Tuning a minibinder against a bacterial HTH arsR-type domain-containing protein

The binder covers a helical surface on its target, a bacterial HTH arsR-type domain-containing protein. Stretches near the two ends of the target's chain form a hydrophobic patch of phenylalanine, methionine and branched side chains, accompanied by charged and polar residues. The binder is a 68-residue miniprotein with three helices.

Target sequence: MDTVRFVLVSEMFSAMSHPKRLEIISHIGLSNRGSGELAELTHLSKANVSQHLNVLKARGLVVCEKSGTACRYRLTSSKVLEICDLIRQMILEQMETTSEKRKSLANVTPFVREKKEKA

Starting binder: SNSVRSPEGRKILMEAAAVFAALILGIEITEKEKKEMKKLLERAIEIAKENGFTYTERILRRAYGMLN

Here is the predicted structure of the unmutated complex.
Amino acid sequence: MDTVRFVLVSEMFSAMSHPKRLEIISHIGLSNRGSGELAELTHLSKANVSQHLNVLKARGLVVCEKSGTACRYRLTSSKVLEICDLIRQMILEQMETTSEKRKSLANVTPFVREKKEKA
Amino acid sequence: SNSVRSPEGRKILMEAAAVFAALILGIEITEKEKKEMKKLLERAIEIAKENGFTYTERILRRAYGMLN
Repeated sequence: MDTVRFVLVSEMFSAMSHPKRLEIISHIGLSNRGSGELAELTHLSKANVSQHLNVLKARGLVVCEKSGTACRYRLTSSKVLEICDLIRQMILEQMETTSEKRKSLANVTPFVREKKEKA
Repeated sequence: SNSVRSPEGRKILMEAAAVFAALILGIEITEKEKKEMKKLLERAIEIAKENGFTYTERILRRAYGMLN
């Protein structure tokens, strides 16, 4: 029972530990996005974005909200953004010296500290 | 140990970060899990300190405090 929860969290974390998937998560944010929009924002092919979204969906990080024939993707929880920022910063610290990789990862919107009013 | 990051050290850091992710997600933690997580975090904090990973050390210490 407890081991299964641990494995699931580890798999979620692993899925988030890819620069392009972190970028996709950031662009979805607290909103929703179609795969075409995400392809434009990430400069990936729609096929590549769909593959990344499938990985994220399989690990419970995003959900597909159907609207007619199209899927719009939303994060399952705003806490995903907090975890995303944690992973991004850890990866930045552990990167050796490739300035291009650091610039690309640093352009992902960091988690905004909670200053939101309660609804 | 050495100034070069080892694959084992990197794995320990990532496992510890997954513990913090679990705490952020609000996953309930048993007393047995808490003890295991604290031991993992202590090792990971030492590795982060030895390698100058200041951000990682800070978040791991926060996770450690959340388990108290």

At the start, the binder's first helix lies against the target's Phe6, Val9, Met12, Phe13, Ile83, Leu86 and Met90. Its second helix meets target Arg5 and Phe6, and its third sits by target Leu86 and Glu93. Each step compares a mutated binder with the reference, the best design up to that point. All structures and changes in binding come from computation, not measurement.

1. If the binder takes on alanine 17 to tryptophan and phenylalanine 53 to histidine, its engagement with the target will likely be severely impaired. In the reference, first-helix Ala17 nestles against target Phe13 and Met90, while loop residue Phe53 rests on target Glu93 and Gln94. The variant cannot be placed reliably. Tryptophan may overfill a space suited to a methyl group, but the more polar histidine could also contribute.

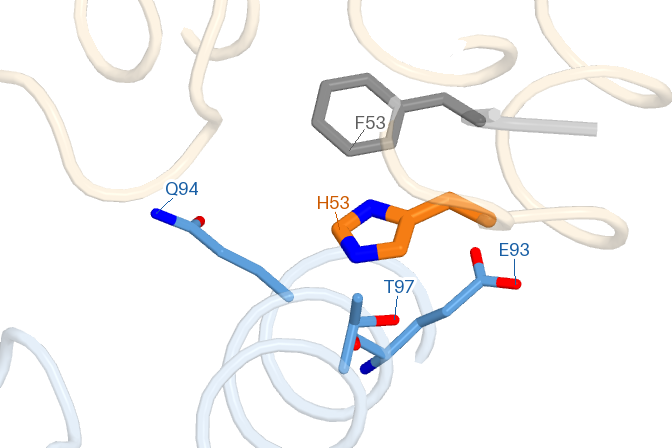
Phenylalanine 53 to histidine, with the old side chain gray, the new one orange, and target Glu93, Gln94 and Thr97 blue. Only one of the repeated predictions is pictured each time, with dashes for its possible hydrogen bonds; the text counts only contacts that most of the models share.

2. The variant with methionine 14 to arginine and leucine 25 to glutamine is predicted to bind far less tightly than the reference. Both original residues make hydrophobic contacts from the first helix, Met14 with target Phe13 and Leu25 with target Met12 and Ile83. No trustworthy complex emerges for the variant. Burying charged or polar groups against such partners would plausibly strip away their water without supplying replacement hydrogen bonds.

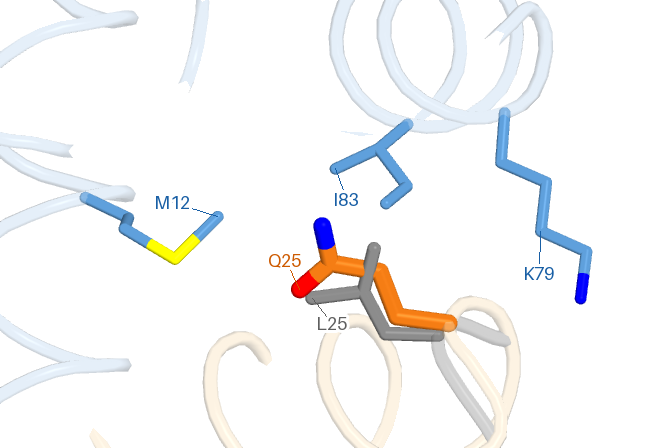
Leucine 25 to glutamine, beside target Met12, Lys79 and Ile83.

3. Changing leucine 13 to threonine and leucine 25 to tryptophan is expected to leave affinity roughly intact. Binder position 13 only grazes target Met90 and Gln94 with either residue. Trp25 keeps target Met12 but exchanges Ile83 for Ser77, Lys79 and Val80. The site appears to accommodate a larger hydrophobic group, though the pair offers no net advantage and the starting design remains the reference.

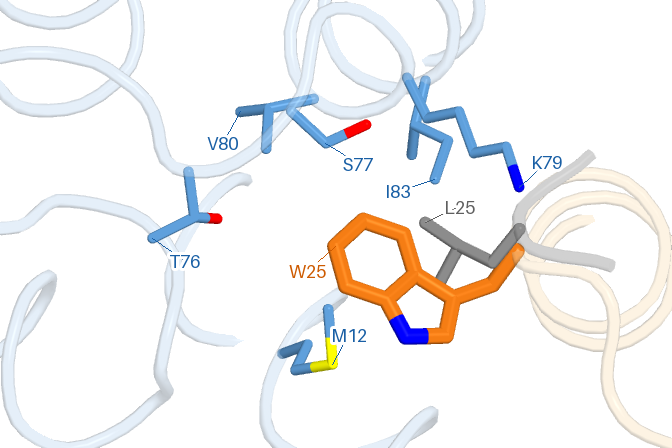
Leucine 25 to tryptophan, among target Met12, Ser77, Lys79, Val80 and Ile83.

4. Bearing isoleucine 29 to proline and phenylalanine 53 to methionine, the binder is predicted to bind more strongly. Loop position 29 has no lasting target contact either way, and Met53 retains target Glu93 and Gln94. Target Met90 gains a contact with binder Met14 while losing those with binder Tyr55 and Ile59. Proline may stiffen its loop, or flexible methionine may settle better than a ring. Both mutations enter the reference.

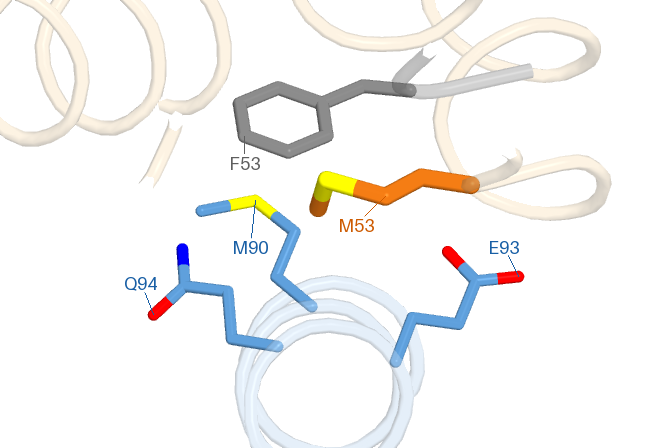
Phenylalanine 53 to methionine, near target Met90, Glu93 and Gln94.

5. Between the reference and a variant with valine 4 to phenylalanine and threonine 56 to phenylalanine, the better predicted binder is the reference, by far. Its Val4 touches target Gln94. Thr56, early in the third helix, lies against target Met90 and hydrogen-bonds to Glu93 through both backbone and side chain. The variant's placement is uncertain, but phenylalanine lacks threonine's hydroxyl, and either new ring could crowd the interface.

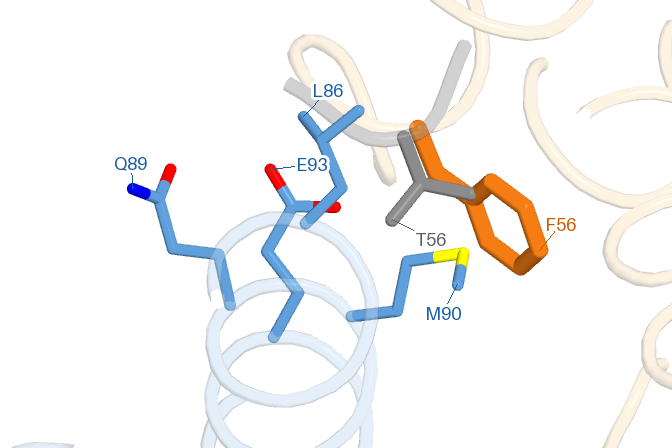
Threonine 56 to phenylalanine, with target Leu86, Gln89, Met90 and Glu93.

6. If isoleucine 27 to valine and glutamate 33 to methionine were introduced, predicted binding would be compromised. From its loop, Ile27 reaches target Arg5, Phe6 and Val9, whereas valine, one carbon smaller, holds none steadily. Second-helix position 33 switches from target Phe6 to Arg5, and binder Phe20 picks up target Ile83. Lost loop packing and the removal of a negative charge near that arginine are both plausible costs.

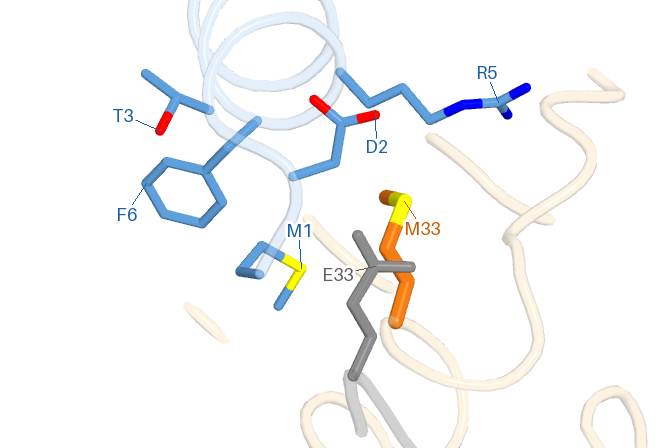
Glutamate 33 to methionine, near target Met1, Asp2, Arg5 and Phe6.

7. If the binder takes on alanine 18 to tryptophan and isoleucine 59 to lysine, its engagement is expected to be enhanced. First-helix Ala18 touches only target Phe13; tryptophan adds Phe6, Val9 and a hydrogen bond to Ser10. Third-helix Lys59 keeps target Leu86, presumably through its hydrocarbon stem. Binder Phe20, Leu25 and Met53 gain target Ile83, Val9 and Met90 respectively, while binder Ala22 loses Val9. Broader packing may explain the gain, and both mutations are carried forward.

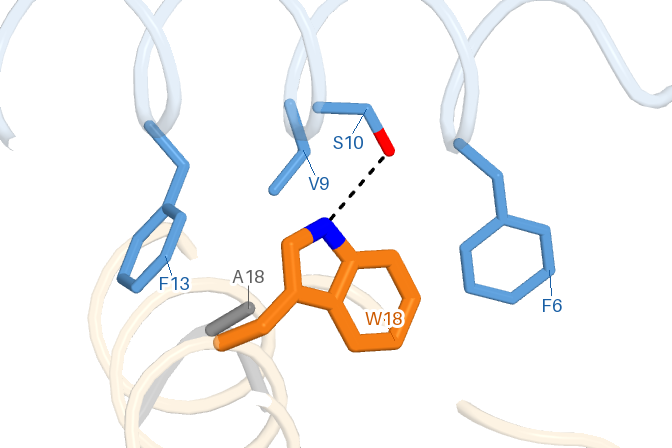
Alanine 18 to tryptophan, with target Phe6, Val9, Ser10 and Phe13.

8. The variant with glutamate 28 to arginine and glutamate 33 to glutamine is computed to bind less tightly than the reference. Loop position 28 merely brushes target Arg5 in both. Reference Glu33 forms a salt bridge with that arginine and touches target Met1 and Phe6; neutral glutamine keeps only Phe6. Both mutations remove negative charge near a positive target residue, which probably weakens the attraction.

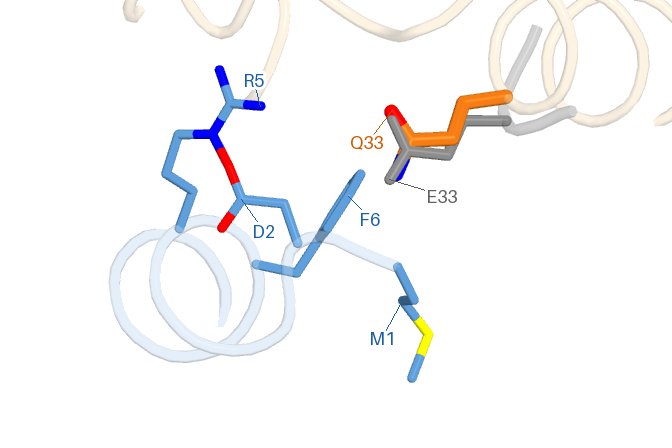
Glutamate 33 to glutamine, beside target Met1, Asp2, Arg5 and Phe6.

9. Mutating phenylalanine 20 to tyrosine and methionine 37 to phenylalanine is expected to leave affinity about the same. First-helix Tyr20 keeps target Leu86 but loses Ile83. Second-helix Phe37 rests against target Met1 and Phe6, where methionine only skims Phe6. Binder Asn51 gains target Thr97, while binder Glu33 loses target Met1. These gains and losses may cancel, and neither mutation is kept.

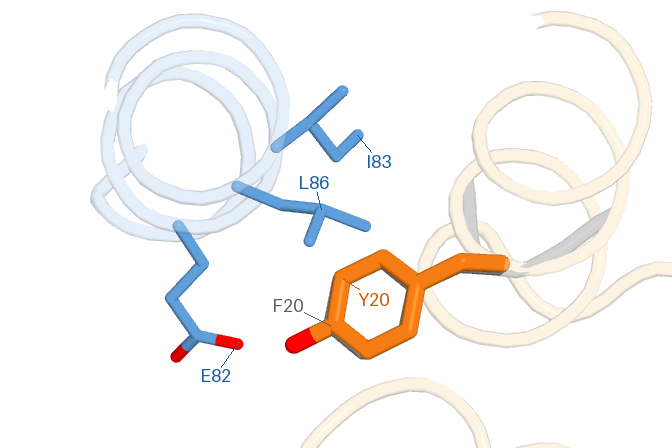
Phenylalanine 20 to tyrosine, with target Glu82, Ile83 and Leu86.

10. Bearing tryptophan 18 to lysine and isoleucine 24 to valine, the binder is modelled as binding more strongly. Lys18 gives up target Phe6 and Val9, but keeps Phe13 and both touches and hydrogen-bonds to Ser10. Binder Ala22 now meets the vacated pair. First-helix Val24 keeps target Lys79 and trades Ile83 for Glu82, while binder Leu25 loses target Val9 and binder Glu33 loses target Met1. Slimmer side chains may let the helix seat better. Both mutations join the reference.

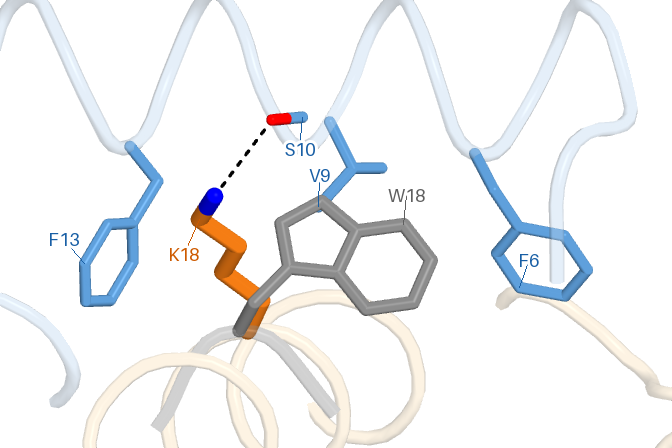
Tryptophan 18 to lysine, beside target Phe6, Val9, Ser10 and Phe13.

11. Between the reference and a variant with leucine 13 to aspartate and lysine 18 to arginine, the prediction heavily favors the reference. Binder Leu13 hardly reaches target Met90 and Gln94, while Lys18 engages target Ser10 and Phe13. With no dependable structure for the variant, the cause stays open. Aspartate may destabilize the first helix, or arginine's broad tip may fit poorly despite carrying lysine's charge.

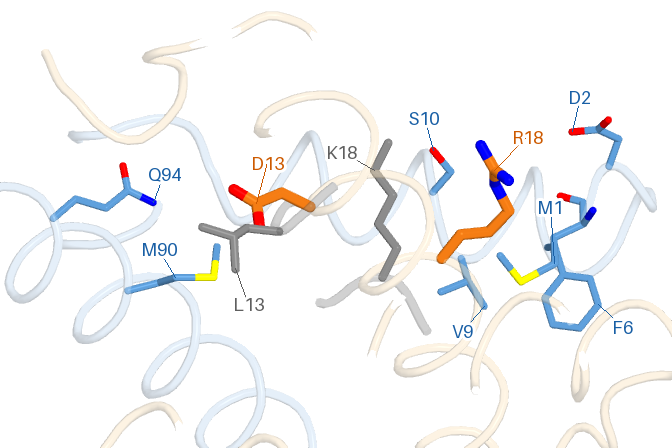
Lysine 18 to arginine and leucine 13 to aspartate, overlaid on the reference pose with target Phe6, Val9, Ser10, Met90 and Gln94.

12. If valine 24 to isoleucine and threonine 56 to leucine were introduced, predicted binding would be badly compromised. Position 24 keeps target Lys79 and Glu82. Leu56 touches target Leu86 and Met90 but forfeits threonine's hydrogen bonds to Glu93. Binder Thr54 also loses its backbone bond to that glutamate, and binder Met53 leaves target Met90 and Gln94. Added hydrophobic contact apparently cannot replace this polar network, although position 24 may share the blame.

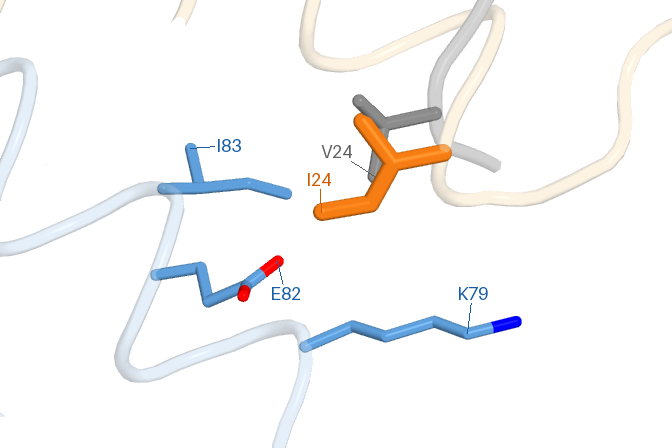
Valine 24 to isoleucine, near target Lys79, Glu82 and Ile83.

13. If the binder takes on methionine 14 to alanine and proline 29 to leucine, its engagement is expected to be greatly impaired. Reference Met14 spans target Phe13 and Met90, linking the two stretches of the site, while Pro29 only grazes target Arg5. The variant finds no convincing binding arrangement. Alanine is probably too short to make that link, and replacing proline may loosen the loop.

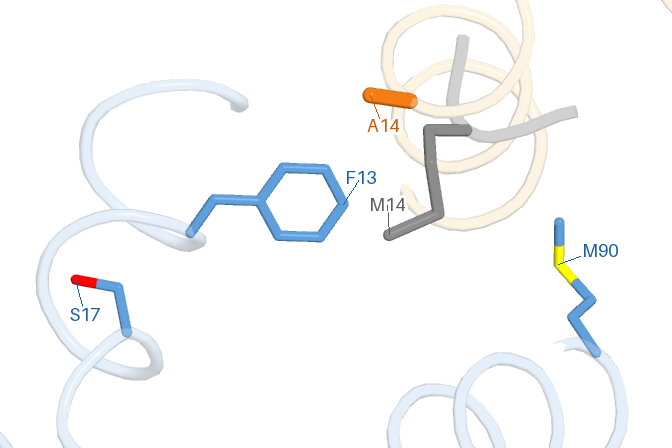
Methionine 14 to alanine, with target Phe13, Ser17 and Met90.

14. The variant with valine 4 to tyrosine and glutamate 36 to phenylalanine is predicted to bind much less tightly than the reference. Loop residue Val4 rests on target Gln94, whereas second-helix Glu36 has no stable target partner. The new complex is too uncertain for contacts to explain the loss. As in step 5, a ring at position 4 may be too bulky, but neither step tests it alone.

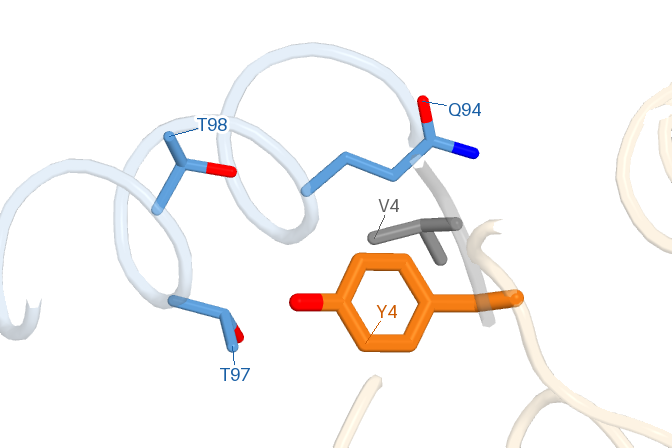
Valine 4 to tyrosine, beside target Gln94, Thr97 and Thr98.

15. Changing glutamate 28 to phenylalanine and glutamate 33 to aspartate is expected to lower affinity. Position 28 loses its faint touch on target Arg5, and position 33 loses both its salt bridge to that arginine and its contact with target Phe6. Aspartate keeps the charge but is one carbon shorter, suggesting that reach matters too. The charge removed at position 28 may also contribute.

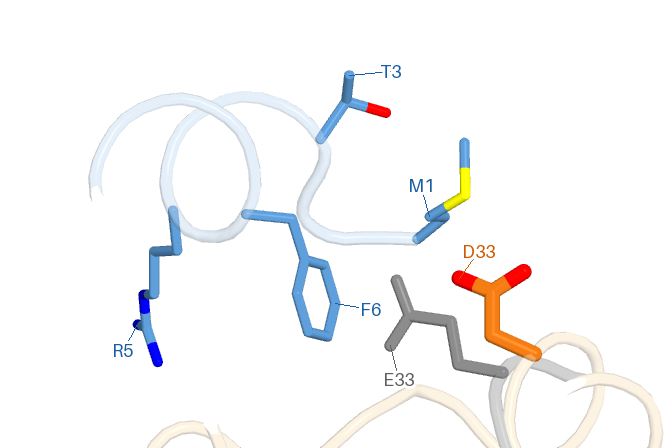
Glutamate 33 to aspartate, near target Met1, Thr3, Arg5 and Phe6.

16. Bearing isoleucine 27 to valine and glutamate 36 to valine, the binder is computed to bind far less strongly. Reference Ile27 leans on target Arg5 and Phe6, while Glu36 makes no regular contact. The variant has no reliable placement. Shortening position 27 may remove packing as in step 6, and valine, a poor helix former, may unsettle the second helix at position 36.

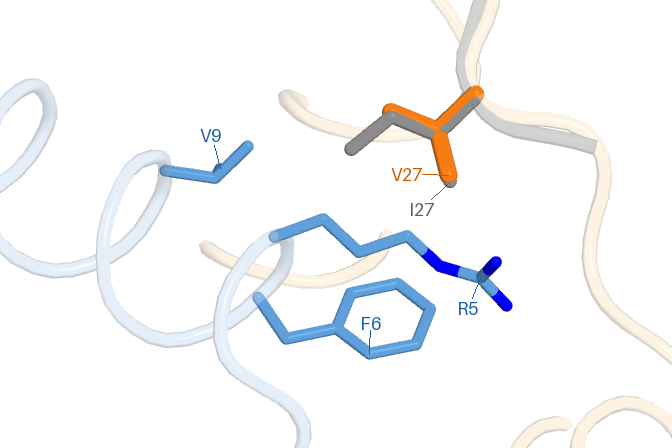
Isoleucine 27 to valine, overlaid on the reference pose with target Arg5, Phe6 and Val9.

17. Between the reference and a variant with isoleucine 27 to glutamine and asparagine 51 to glutamine, the reference is much the better predicted binder. Its Ile27 covers target Arg5 and Phe6, and second-helix Asn51 makes a backbone hydrogen bond with target Thr97. How the variant sits is unresolved. Because glutamine could preserve a backbone bond, lost hydrophobic packing at position 27 seems the likelier cause, though the effects are not separated.

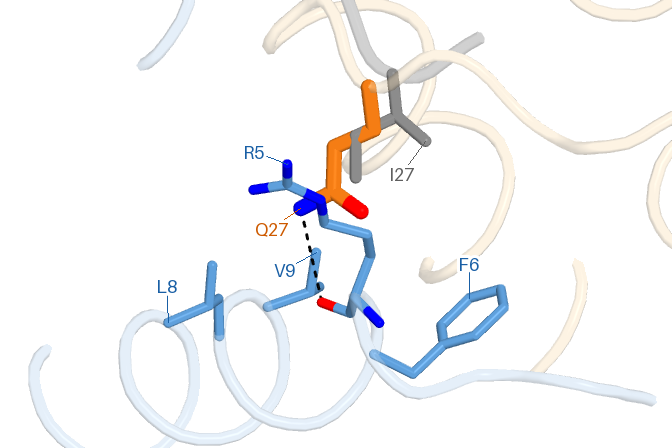
Isoleucine 27 to glutamine, with target Arg5, Phe6, Leu8 and Val9.

The best design overall is the variant from step 10, which is predicted to bind far better than the start and has a confidently modelled interface. Its net mutations are alanine 18 to lysine, isoleucine 24 to valine, isoleucine 29 to proline, phenylalanine 53 to methionine and isoleucine 59 to lysine.

Final binder: SNSVRSPEGRKILMEAAKVFAALVLGIEPTEKEKKEMKKLLERAIEIAKENGMTYTERKLRRAYGMLN

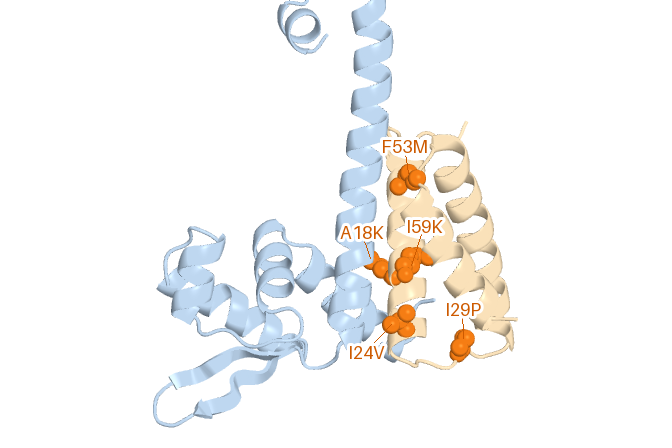
The final complex, with the target pale blue, the binder pale orange and side chains that differ from the start as orange spheres.

For this target, the predictions favor a first helix that mixes small and larger hydrophobic residues. Binder Met14 and Ala17 cover target Phe13 and Met90; binder Phe20, Ala21 and Leu25 gather around target Ile83; and binder Ala22 joins loop residue Ile27 on target Phe6. They also favor Lys18 facing target Ser10, compact Val24, Pro29 in the loop, and flexible Met53 and Lys59 against target Met90 and Leu86, though each arrives with a second mutation.

The favored polar anchors are binder Glu33, long enough to pair with target Arg5, and binder Thr56, whose hydroxyl joins nearby backbone groups in holding target Glu93. Judging from paired mutations, the predictions argue against replacing either anchor, placing large rings at binder positions 4 or 17, making positions 14, 25 or 27 polar, or shortening Met14 or Ile27.